The target is a haloacid dehalogenase-like hydrolase from Persicobacter, possibly a single domain of it.

Target sequence: MDSTTLVIFDLDNILPPSKYMQHFIPFAFGHKPSWSQDLFFLWKKKLYDFRLISENAYQRSLIKKYFKGINLFVLEEQCKRFFLKKSNLLFPENIRNKIKFHQLLDHQIIFISSLPKNLLYFWCREQSGLILANELEEKNELLTGNLKYNSLDDTLQMHWIKQKITPEYYSEVIVYSDKKENSKEWITYRRP

Starting antibody Fv, with each chain numbered sequentially: VH: QVQLVQSGAEVRKPGASVKVSCKASGDTFNRHGTSWVRQAPGQGLEWMGGIIPLFDEINYAQAFQGRVTITANESTSTAYMELSSLRSEDTAIYYCARDSLSRRTLDYWGAGTLVTVSS VL: DIQMTQSPSTLSASIGDRVTITCRASEGDIFLFAWYQQKPGKAPKLLIYKAFSLHSGAPSRFSGSGSGTDFTLTISSLQPDDFATYYCQQGLGGSFTFGGGTKLEIK

Here is the predicted structure of the unmutated complex.
């Protein structure tokens, strides 16, 4: 019976959602005439830099401000463009090398992120990885400016992964994360 | 050994639907994906869509969006593809193939299901 | 969607020849490139994955090369069993795209 190794990258520990959003938002919206006058972006960045708002509150405020009312398919095209031009440069070389190492060993790769899935989807799939992430709430093909889930633990995919992380499915699991959790002897936690 | 067993040949009239099944054996169905690829007579391969049961993720080729429905039953290790509003141009061999998620390739293929659409 | 240009569409060659088949993608610096062999009346078989890697059971005379958007399949010494149609394949996101195919015929 062939063993299978699962590798999980906690992207929030590698590149904080706020840093990713700080690059994405100017890329997607920075060409608009109103961008030169965008005090909201500058002010929210200052609040975050001085630790006056949490990572989650900062991310949600950016999503509410910039994504509300955007057509879902228009946002997805911006995510594709961002992937093709920018996103790989945001990930540290040592992390890209670890991903490449596991790719060469044909390990199954899952990325975990609190960002909306759309922002990371193309990059993750380029790495031959699946992504477990939050989702953007939409109504009639328009984004509401809200994340669909309060936390990743509420997602269907997190539920399914927890059920599938067993010795019957994966003989070895490697998790790249700064978080410490109770591990079983076949689950290894490594720093990013 | 991985084997993908497809349902038998189908004949349909224009405007009808067809549903083709693909049963996997010798495989951990829910750790891989299943894709559907068609080939019209004398033509090349055309990817129609696929499903990744682990994440319940379904992707469709743009040309088939709205006409194709792909589903899976994990308990029977079976994937299904249903194509609606059939036209004579849909006459083809329909293959299922295993998506090796770590390699992003179609590494094992079914024998194909001939679907003939004629009035 | 990614467009794939495969050339030549038909190739005549003799046993023992070195054969190359080329595929160009419209987008991407992507390592998800694959090559398939299909014989008449049969399903395709995977030959090469991730542009360079030989699939288990494929003959060692097959090799893949390329970078960026340009990829080649090479058969170092053509054998009778190699007369078939060859397809390249690439994916972006959740989609796959096949090239138009190259029919390799005996001269």
């Amino acid at each position: 019976m062939d063993s299978t190794t699962l590798v999980i990258f906690d992207l929030d520990n590698i590149l904080p959602p706020s840093k990713y959003m700080q690059h994405f938002i100017p890329f997607a919206f920075g060409h608009k005439p109103s961008w030169s006058q965008d005090l909201f972006f500058l002010w929210k960045k200052k609040l975050y830099d001085f630790r006056l708002i949490s990572e989650n509150a900062y991310q949600r405020s950016l999503i509410k401000k910039y994504f509300k009312g955007i057509n879902l398919f228009v946002l997805e095209e911006q995510c594709k463009r961002f992937f093709l031009k920018k996103s790989n440069l945001l990930f540290p070389e040592n992390i890209r090398n670890k991903i490449k190492f596991h790719q060469l060993l044909d390990h199954q790769i899952i990325f975990i992120s609190s960002l909306p899935k759309n922002l990371l989807y193309f990059w993750c799939r380029e790495q031959s990885g699946l992504i477990l992430a939050n989702e953007l709430e939409e109504k009639n093909e328009l984004l509401t400016g809200n994340l669909k889930y309060n936390s990743l633990d509420d997602t269907l995919q997190m539920h399914w992964i927890k059920q599938k992380i067993t010795p019957e499915y994966y003989s070895e699991v490697i998790v790249y994360s700064d978080k410490k959790e109770n591990s079983k002897e076949w689950i290894t936690y490594r720093r990013p | 050994q991985v084997q993908l067993v497809q349902s038998g040949a189908e004949v349909r009239k224009p405007g009808a639907s067809v549903k083709v099944s693909c049963k996997a054996s010798g495989d951990t169905f829910n750790r891989h994906g299943t894709s559907w690829v068609r080939q019209a007579p004398g033509q090349g391969l055309e990817w129609m869509g696929g499903i990744i049961p682990l994440f319940d993720e379904i992707n469709y080729a743009q040309a088939f969006q709205g006409r194709v429905t792909i589903t899976a039953n994990e308990s029977t290790s079976t994937a299904y593809m249903e194509l609606s509003s059939l036209r004579s141009e849909d006459t083809a061999i329909y293959y299922c193939a295993r998506d090796s998620l770590s390699r992003r390739t179609l590494d094992y293929w079914g024998a194909g299901t001939l679907v003939t659409v004629s009035s | 969607d990614i467009q794939m240009t495969q050339s030549p569409s038909t190739l005549s060659a003799s046993i023992g020849d070195r054969v190359t088949i080329t595929c160009r993608a419209s987008e991407g610096d992507i390592f998800l490139f694959a090559w398939y062999q299909q014989k008449p009346g049969k399903a395709p078989k995977l030959l090469i994955y991730k542009a360079f890697s030989l699939h288990s059971g494929a003959p060692s005379r097959f090799s893949g090369s390329g970078s960026g958007t340009d990829f080649t399949l090479t058969i170092s010494s053509l054998q009778p069993d190699d007369f078939a149609t060859y397809y390249c394949q690439q994916g972006l996101g959740g989609s796959f795209t096949f090239g138009g195919g190259t029919k390799l015929e005996i001269k």

All structures and outcomes here were computed, and none came from an assay.

The first trial made heavy-chain Leu54Ile and Ser102Pro, and relative to the starting design, predicted binding was worse. Leu54 had lain against target Ile161 and Lys164, whereas isoleucine kept only Lys164. Proline added target His107 and Gln108 to serine's contact with Asp106, but the antibody shifted, and heavy-chain Ile52 and Phe55 lost packing. The starting design remained the best design so far.

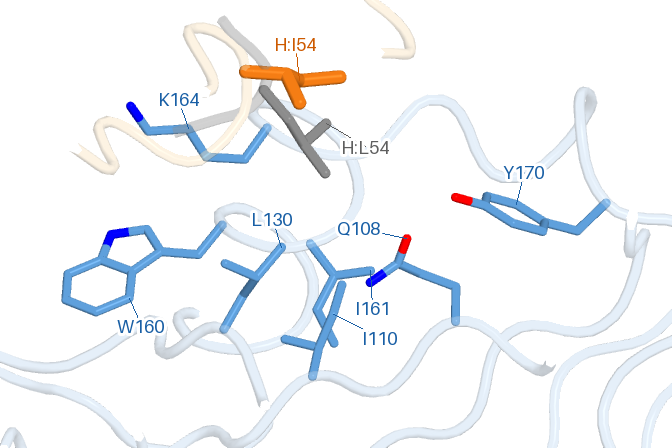
Heavy-chain Leu54Ile near target Ile161 and Lys164, with the old side chain gray, the new one orange and target residues blue. Here and below, any dashes link polar atoms that lie close in one sampled model; a bond that most other predictions lack is treated as absent in the text.

Heavy-chain Asn30Ala with Glu57Arg gave a binder predicted to be looser. Alanine lost asparagine's hydrogen bond to target Tyr169. Glu57 had hydrogen-bonded to target Tyr121 and paired with Arg125, which may have repelled the incoming arginine. The antibody docked differently, with Arg57 at target Glu168 and Tyr169.

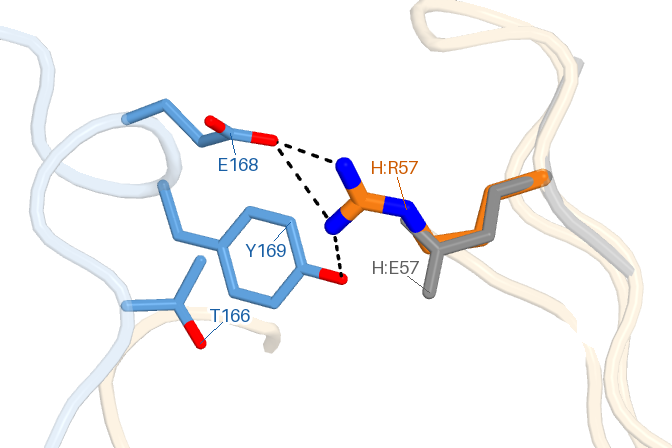
Heavy-chain Glu57Arg near target Glu168 and Tyr169, with the old binder laid onto the new pose.

When heavy-chain Arg31Lys and Arg104Asn were made, predicted binding went down. Arg31 had hydrogen-bonded to target Thr4 and rested on Tyr169 and Tyr170, while lysine held only Tyr169. Asn104 removed a positive charge beside target Arg125 but only grazed Ser128, where arginine had packed.

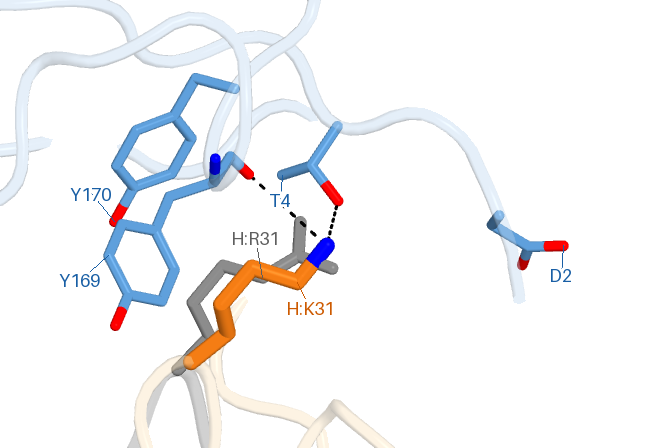
Heavy-chain Arg31Lys near target Thr4, Tyr169 and Tyr170.

With heavy-chain Arg104Leu and light-chain Phe31Met, modelled engagement of the target waned. Leucine kept the packing on target Ser128 and removed the like-charge pairing, while methionine lost a faint contact with target Glu126. Light-chain Leu92 also left target Phe122, so lost packing may have outweighed any electrostatic relief.

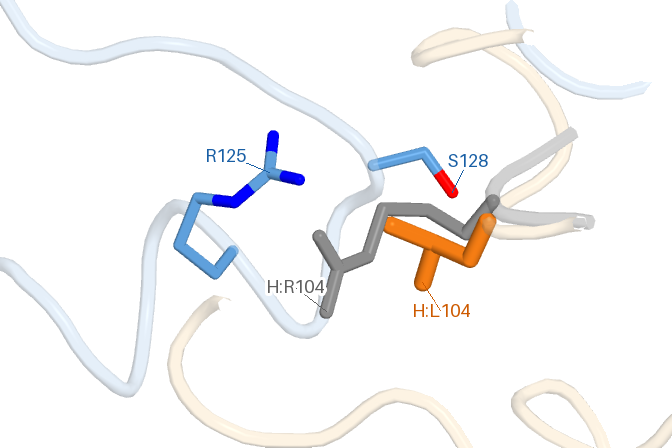
Heavy-chain Arg104Leu beside target Arg125 and Ser128.

Relative to the best design so far, heavy-chain Asn59Met with light-chain Leu32Ile was predicted to bind far worse. No reliable complex emerged. Asn59 had only brushed target Tyr121, and Leu32 target Arg125, Glu126 and Ser128, so the contacts did not explain the drop.

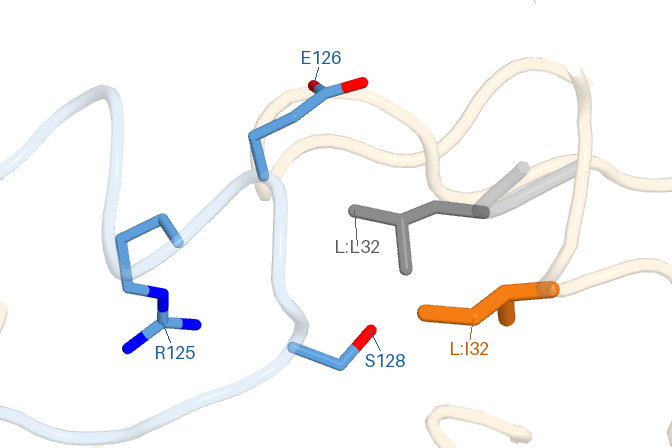
Light-chain Leu32Ile near target Arg125, Glu126 and Ser128.

Heavy-chain Arg31Lys with light-chain Gly93Ser was expected to be much looser. Its placement on the target was uncertain. Gly93 had skimmed target Tyr121, Phe122 and Arg125. Since Lys31 had earlier allowed a defined complex, serine may have added to the cost, perhaps by restricting the loop's backbone.

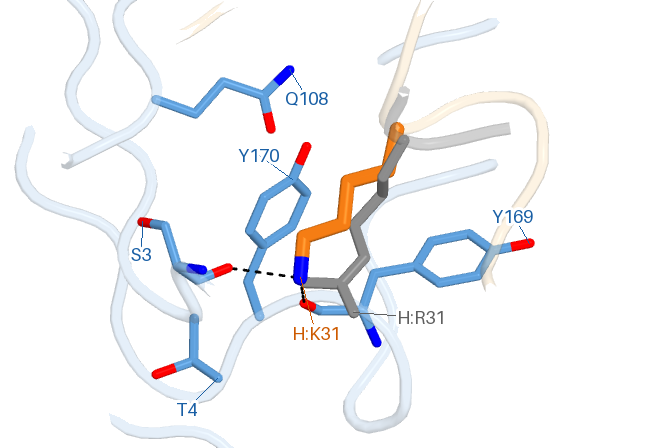
Heavy-chain Arg31Lys with target Ser3, Thr4, Tyr169 and Tyr170.

After heavy-chain Ile52Ala and Asn59Asp, computed binding fell steeply. The antibody found no dependable position. Alanine shortened a side chain that had covered target Leu130, and aspartate put a charge near Tyr121. Either could have been responsible.

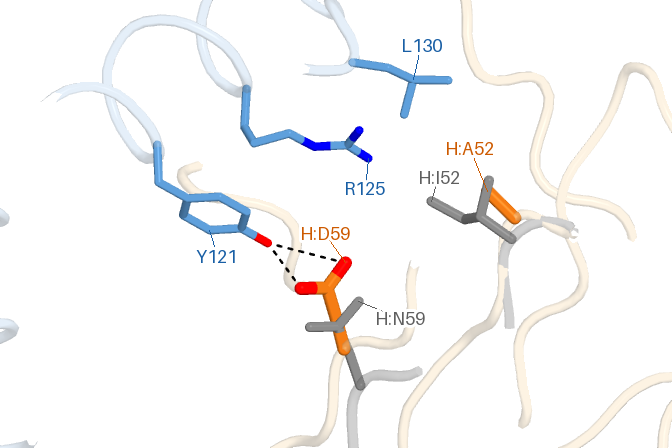
Heavy-chain Ile52Ala and Asn59Asp near target Tyr121, Arg125 and Leu130.

Predicted engagement weakened sharply with light-chain Gly93Tyr and Gly94Tyr. The docking could not be resolved. Gly94 had bonded through its backbone to target Tyr121, and two bulky rings may have crowded this close approach by the CDR-L3 loop.

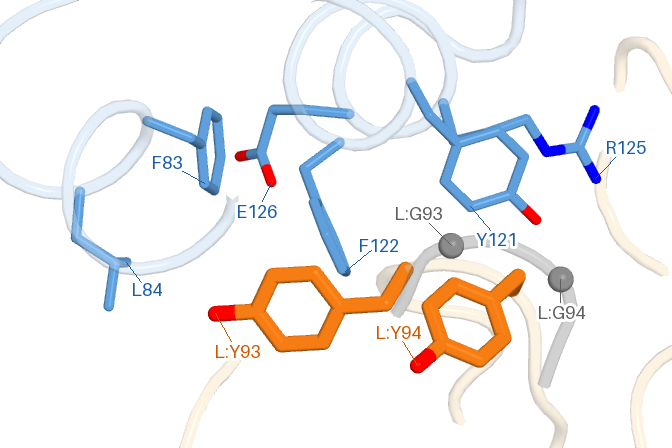
Light-chain Gly93Tyr and Gly94Tyr near target Tyr121, Phe122 and Arg125.

Heavy-chain Arg31Phe with light-chain Leu92Ile was expected to bind far worse than the best design so far. No trustworthy arrangement was found. Phenylalanine could not supply arginine's hydrogen bond to target Thr4, and isoleucine, which branches nearer the backbone, may have fitted less well where leucine met target Lys80 and Phe122.

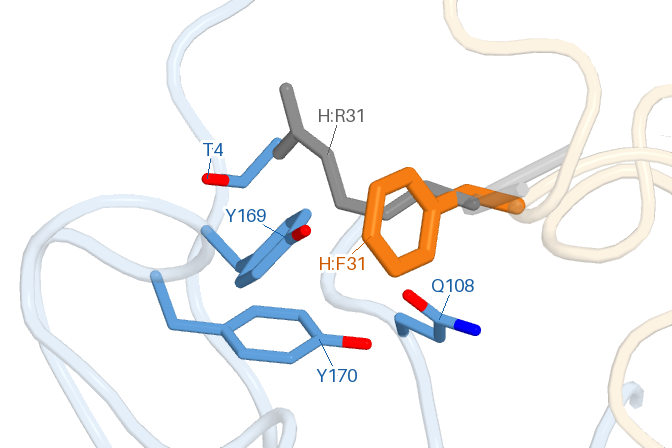
Heavy-chain Arg31Phe near target Thr4, Tyr169 and Tyr170.

Heavy-chain Arg31Lys with Phe55Tyr was modelled as a much looser binder. Its binding mode was left undefined. Phe55 had nestled among target Ile110, Leu130, Ile131, Leu132, Gln157 and Ile161. Burying a hydroxyl in that mostly hydrophobic patch may have been costly, although lysine could have contributed.

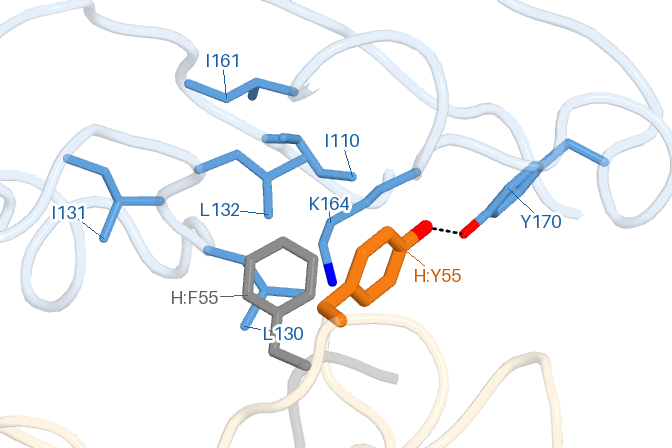
Heavy-chain Phe55Tyr among target Ile110, Leu130, Ile131, Leu132 and Ile161.

When heavy-chain Leu54Ser and Leu101Val were made, predicted binding went up. Ser54 traded leucine's packing for a backbone hydrogen bond to target Lys164, and Val101 still covered target Leu130. Heavy-chain Asp56 gained a salt bridge to Lys164 and Asn59 a hydrogen bond to target Tyr121, though Phe55 and Asp56 lost some packing. The smaller side chains perhaps let CDR-H2 settle into these polar contacts. This became the best design so far, and both replacements were carried forward.

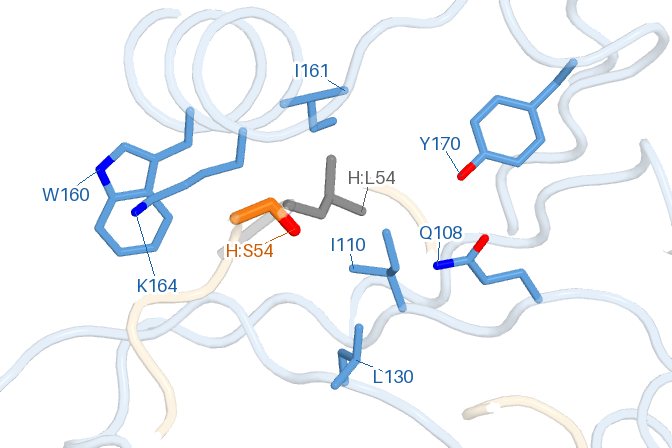
Heavy-chain Leu54Ser beside target Ile161 and Lys164.

Modelled engagement dropped greatly with heavy-chain Glu57Gln and light-chain Tyr49Lys. Neutral glutamine still lay on target Tyr121 but lost both the hydrogen bond to it and the salt bridge to Arg125. Lysine gave up the framework tyrosine's slight contact with target Asp106. Heavy-chain Asn59 and light-chain Leu92 also lost contacts, suggesting a wider loosening.

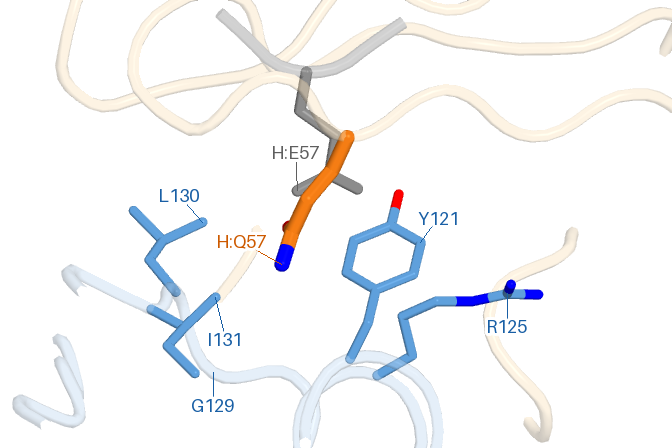
Heavy-chain Glu57Gln near target Tyr121 and Arg125.

Relative to the best design so far, heavy-chain Gly26Ala with light-chain Gly93Gln was predicted to bind worse. Position 26 stayed clear of the target. Glutamine turned a glancing contact into hydrogen bonds with target Glu126 and the Phe122 backbone, but neighbouring light-chain Leu92 came off target Lys80 and Phe83. The new bonds may not have repaid the lost packing.

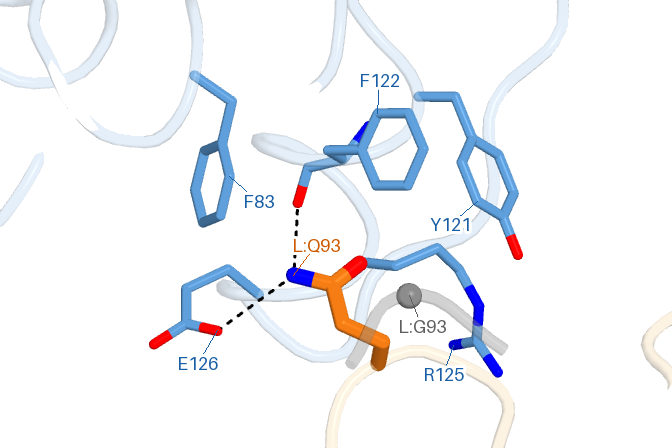
Light-chain Gly93Gln near target Phe122 and Glu126.

Heavy-chain Thr34Ile with Ser102Ala gave a binder expected to be tighter. Ser102 had by then only grazed the target, whereas alanine packed on target Asp106 and bonded through its backbone to Ser128. A small methyl group may have let CDR-H3 sit closer. Position 34 made no lasting contact, so any effect there was presumably indirect. Both replacements joined the best design so far.

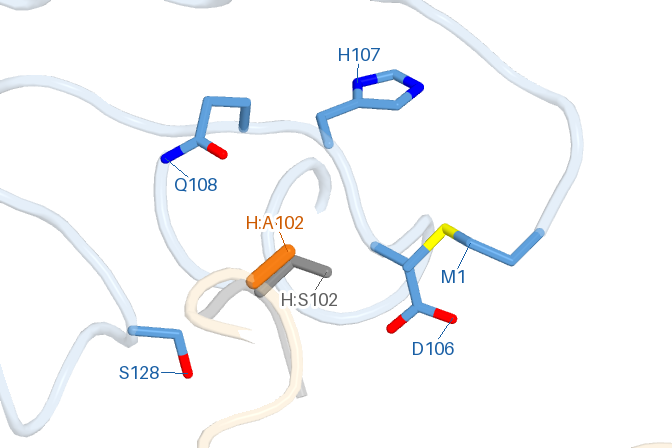
Heavy-chain Ser102Ala near target Asp106 and Ser128.

After heavy-chain Asn30Ser and light-chain Gly91Ala, computed binding rose. Serine gave up the hydrogen bond Asn30 had been making to target Lys164, and alanine just reached target Glu126. The gain may have come from neighbours, as heavy-chain Ser54 and Phe55 engaged Lys164 and Asp27 packed on target Tyr169. Heavy-chain Glu57 lost its salt bridge to target Arg125, which thus appeared dispensable. This became the best design so far.

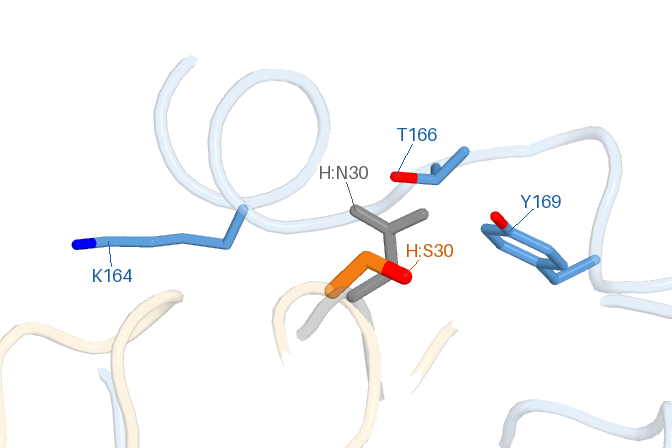
Heavy-chain Asn30Ser near target Lys164, Thr166 and Tyr169.

Predicted engagement declined with heavy-chain Arg104Tyr and light-chain Ile30Asn. Tyrosine kept the packing on target Arg125 and Ser128 but lost arginine's hydrogen bond to the Arg125 backbone. Asparagine gained a bond to target Glu126, and the heavy-chain Glu57 salt bridge returned. However, light-chain Leu92 and Gly94 released target Phe122 and Tyr121, possibly the costlier change.

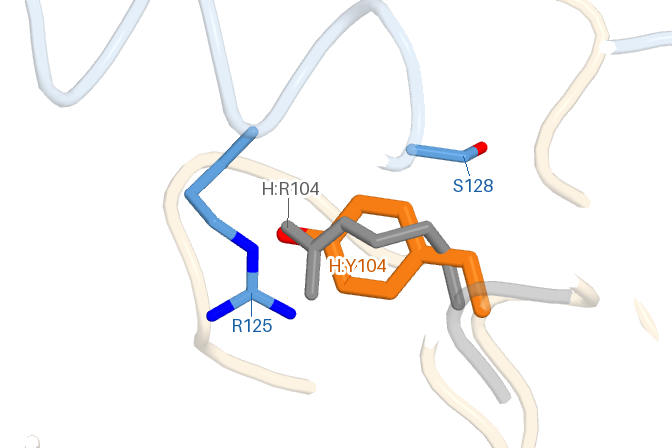
Heavy-chain Arg104Tyr beside target Arg125 and Ser128.

Heavy-chain Phe55Tyr with light-chain Ala91Tyr was predicted to bind far worse than the best design so far. No convincing complex formed. A hydroxyl was again added to the ring lying on target Ile110, Leu130 and Leu132, while a large ring replaced the methyl beside target Glu126. Their effects could not be separated.

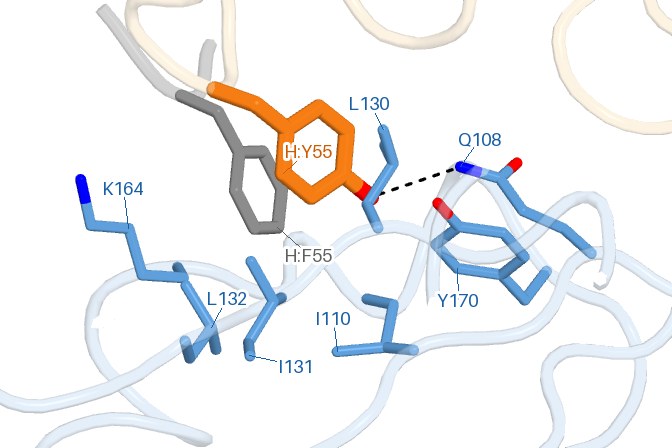
Heavy-chain Phe55Tyr near target Ile110, Leu130, Leu132 and Lys164.

The best design overall came from the Asn30Ser and Gly91Ala trial. It carried heavy-chain Asn30Ser, Thr34Ile, Leu54Ser, Leu101Val and Ser102Ala, with light-chain Gly91Ala. It was predicted to bind far better than the start, through a confidently modelled interface.

Final sequence: VH: QVQLVQSGAEVRKPGASVKVSCKASGDTFSRHGISWVRQAPGQGLEWMGGIIPSFDEINYAQAFQGRVTITANESTSTAYMELSSLRSEDTAIYYCARDSVARRTLDYWGAGTLVTVSS VL: DIQMTQSPSTLSASIGDRVTITCRASEGDIFLFAWYQQKPGKAPKLLIYKAFSLHSGAPSRFSGSGSGTDFTLTISSLQPDDFATYYCQQALGGSFTFGGGTKLEIK

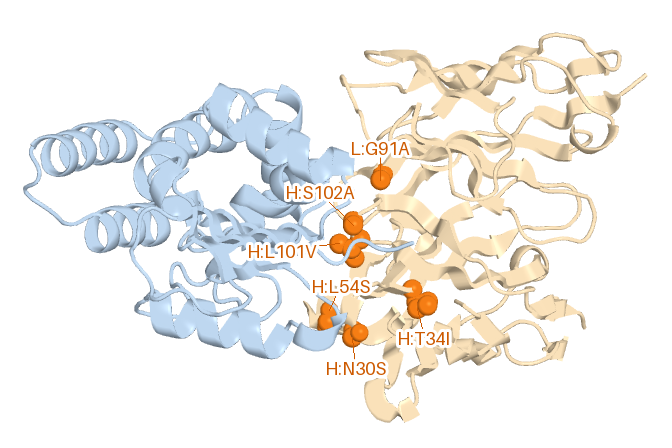
The final complex, with the target pale blue, the binder pale orange and side chains that differ from the start as orange spheres.

Because replacements came in pairs, the lessons for single positions remained inferences. The predictions favored a nonpolar ring at heavy-chain Phe55, against target Ile110, Leu130 and Leu132, with compact heavy-chain Val101 also on Leu130. They favored small residues at heavy-chain positions 30, 54 and 102, with heavy-chain Ser54 and acidic Asp56 holding target Lys164. Heavy-chain Arg31 suited target Tyr169 and Tyr170, while heavy-chain Glu57 and the light-chain Gly94 backbone bonded to target Tyr121, and light-chain Leu92 covered target Phe83 and Phe122. Positive side chains met the target's acids: heavy-chain Arg98 and Arg103 at Asp2, and heavy-chain Arg103 and light-chain Lys50 at Asp106.

The predictions disfavored every variant that replaced heavy-chain Arg31, Glu57 or Asn59, or even Arg104, despite its like charge beside target Arg125. They also went against tyrosine at heavy-chain position 55, side chains in place of light-chain Gly93 and Gly94, and new hydrogen bonds gained at the expense of light-chain Leu92's packing.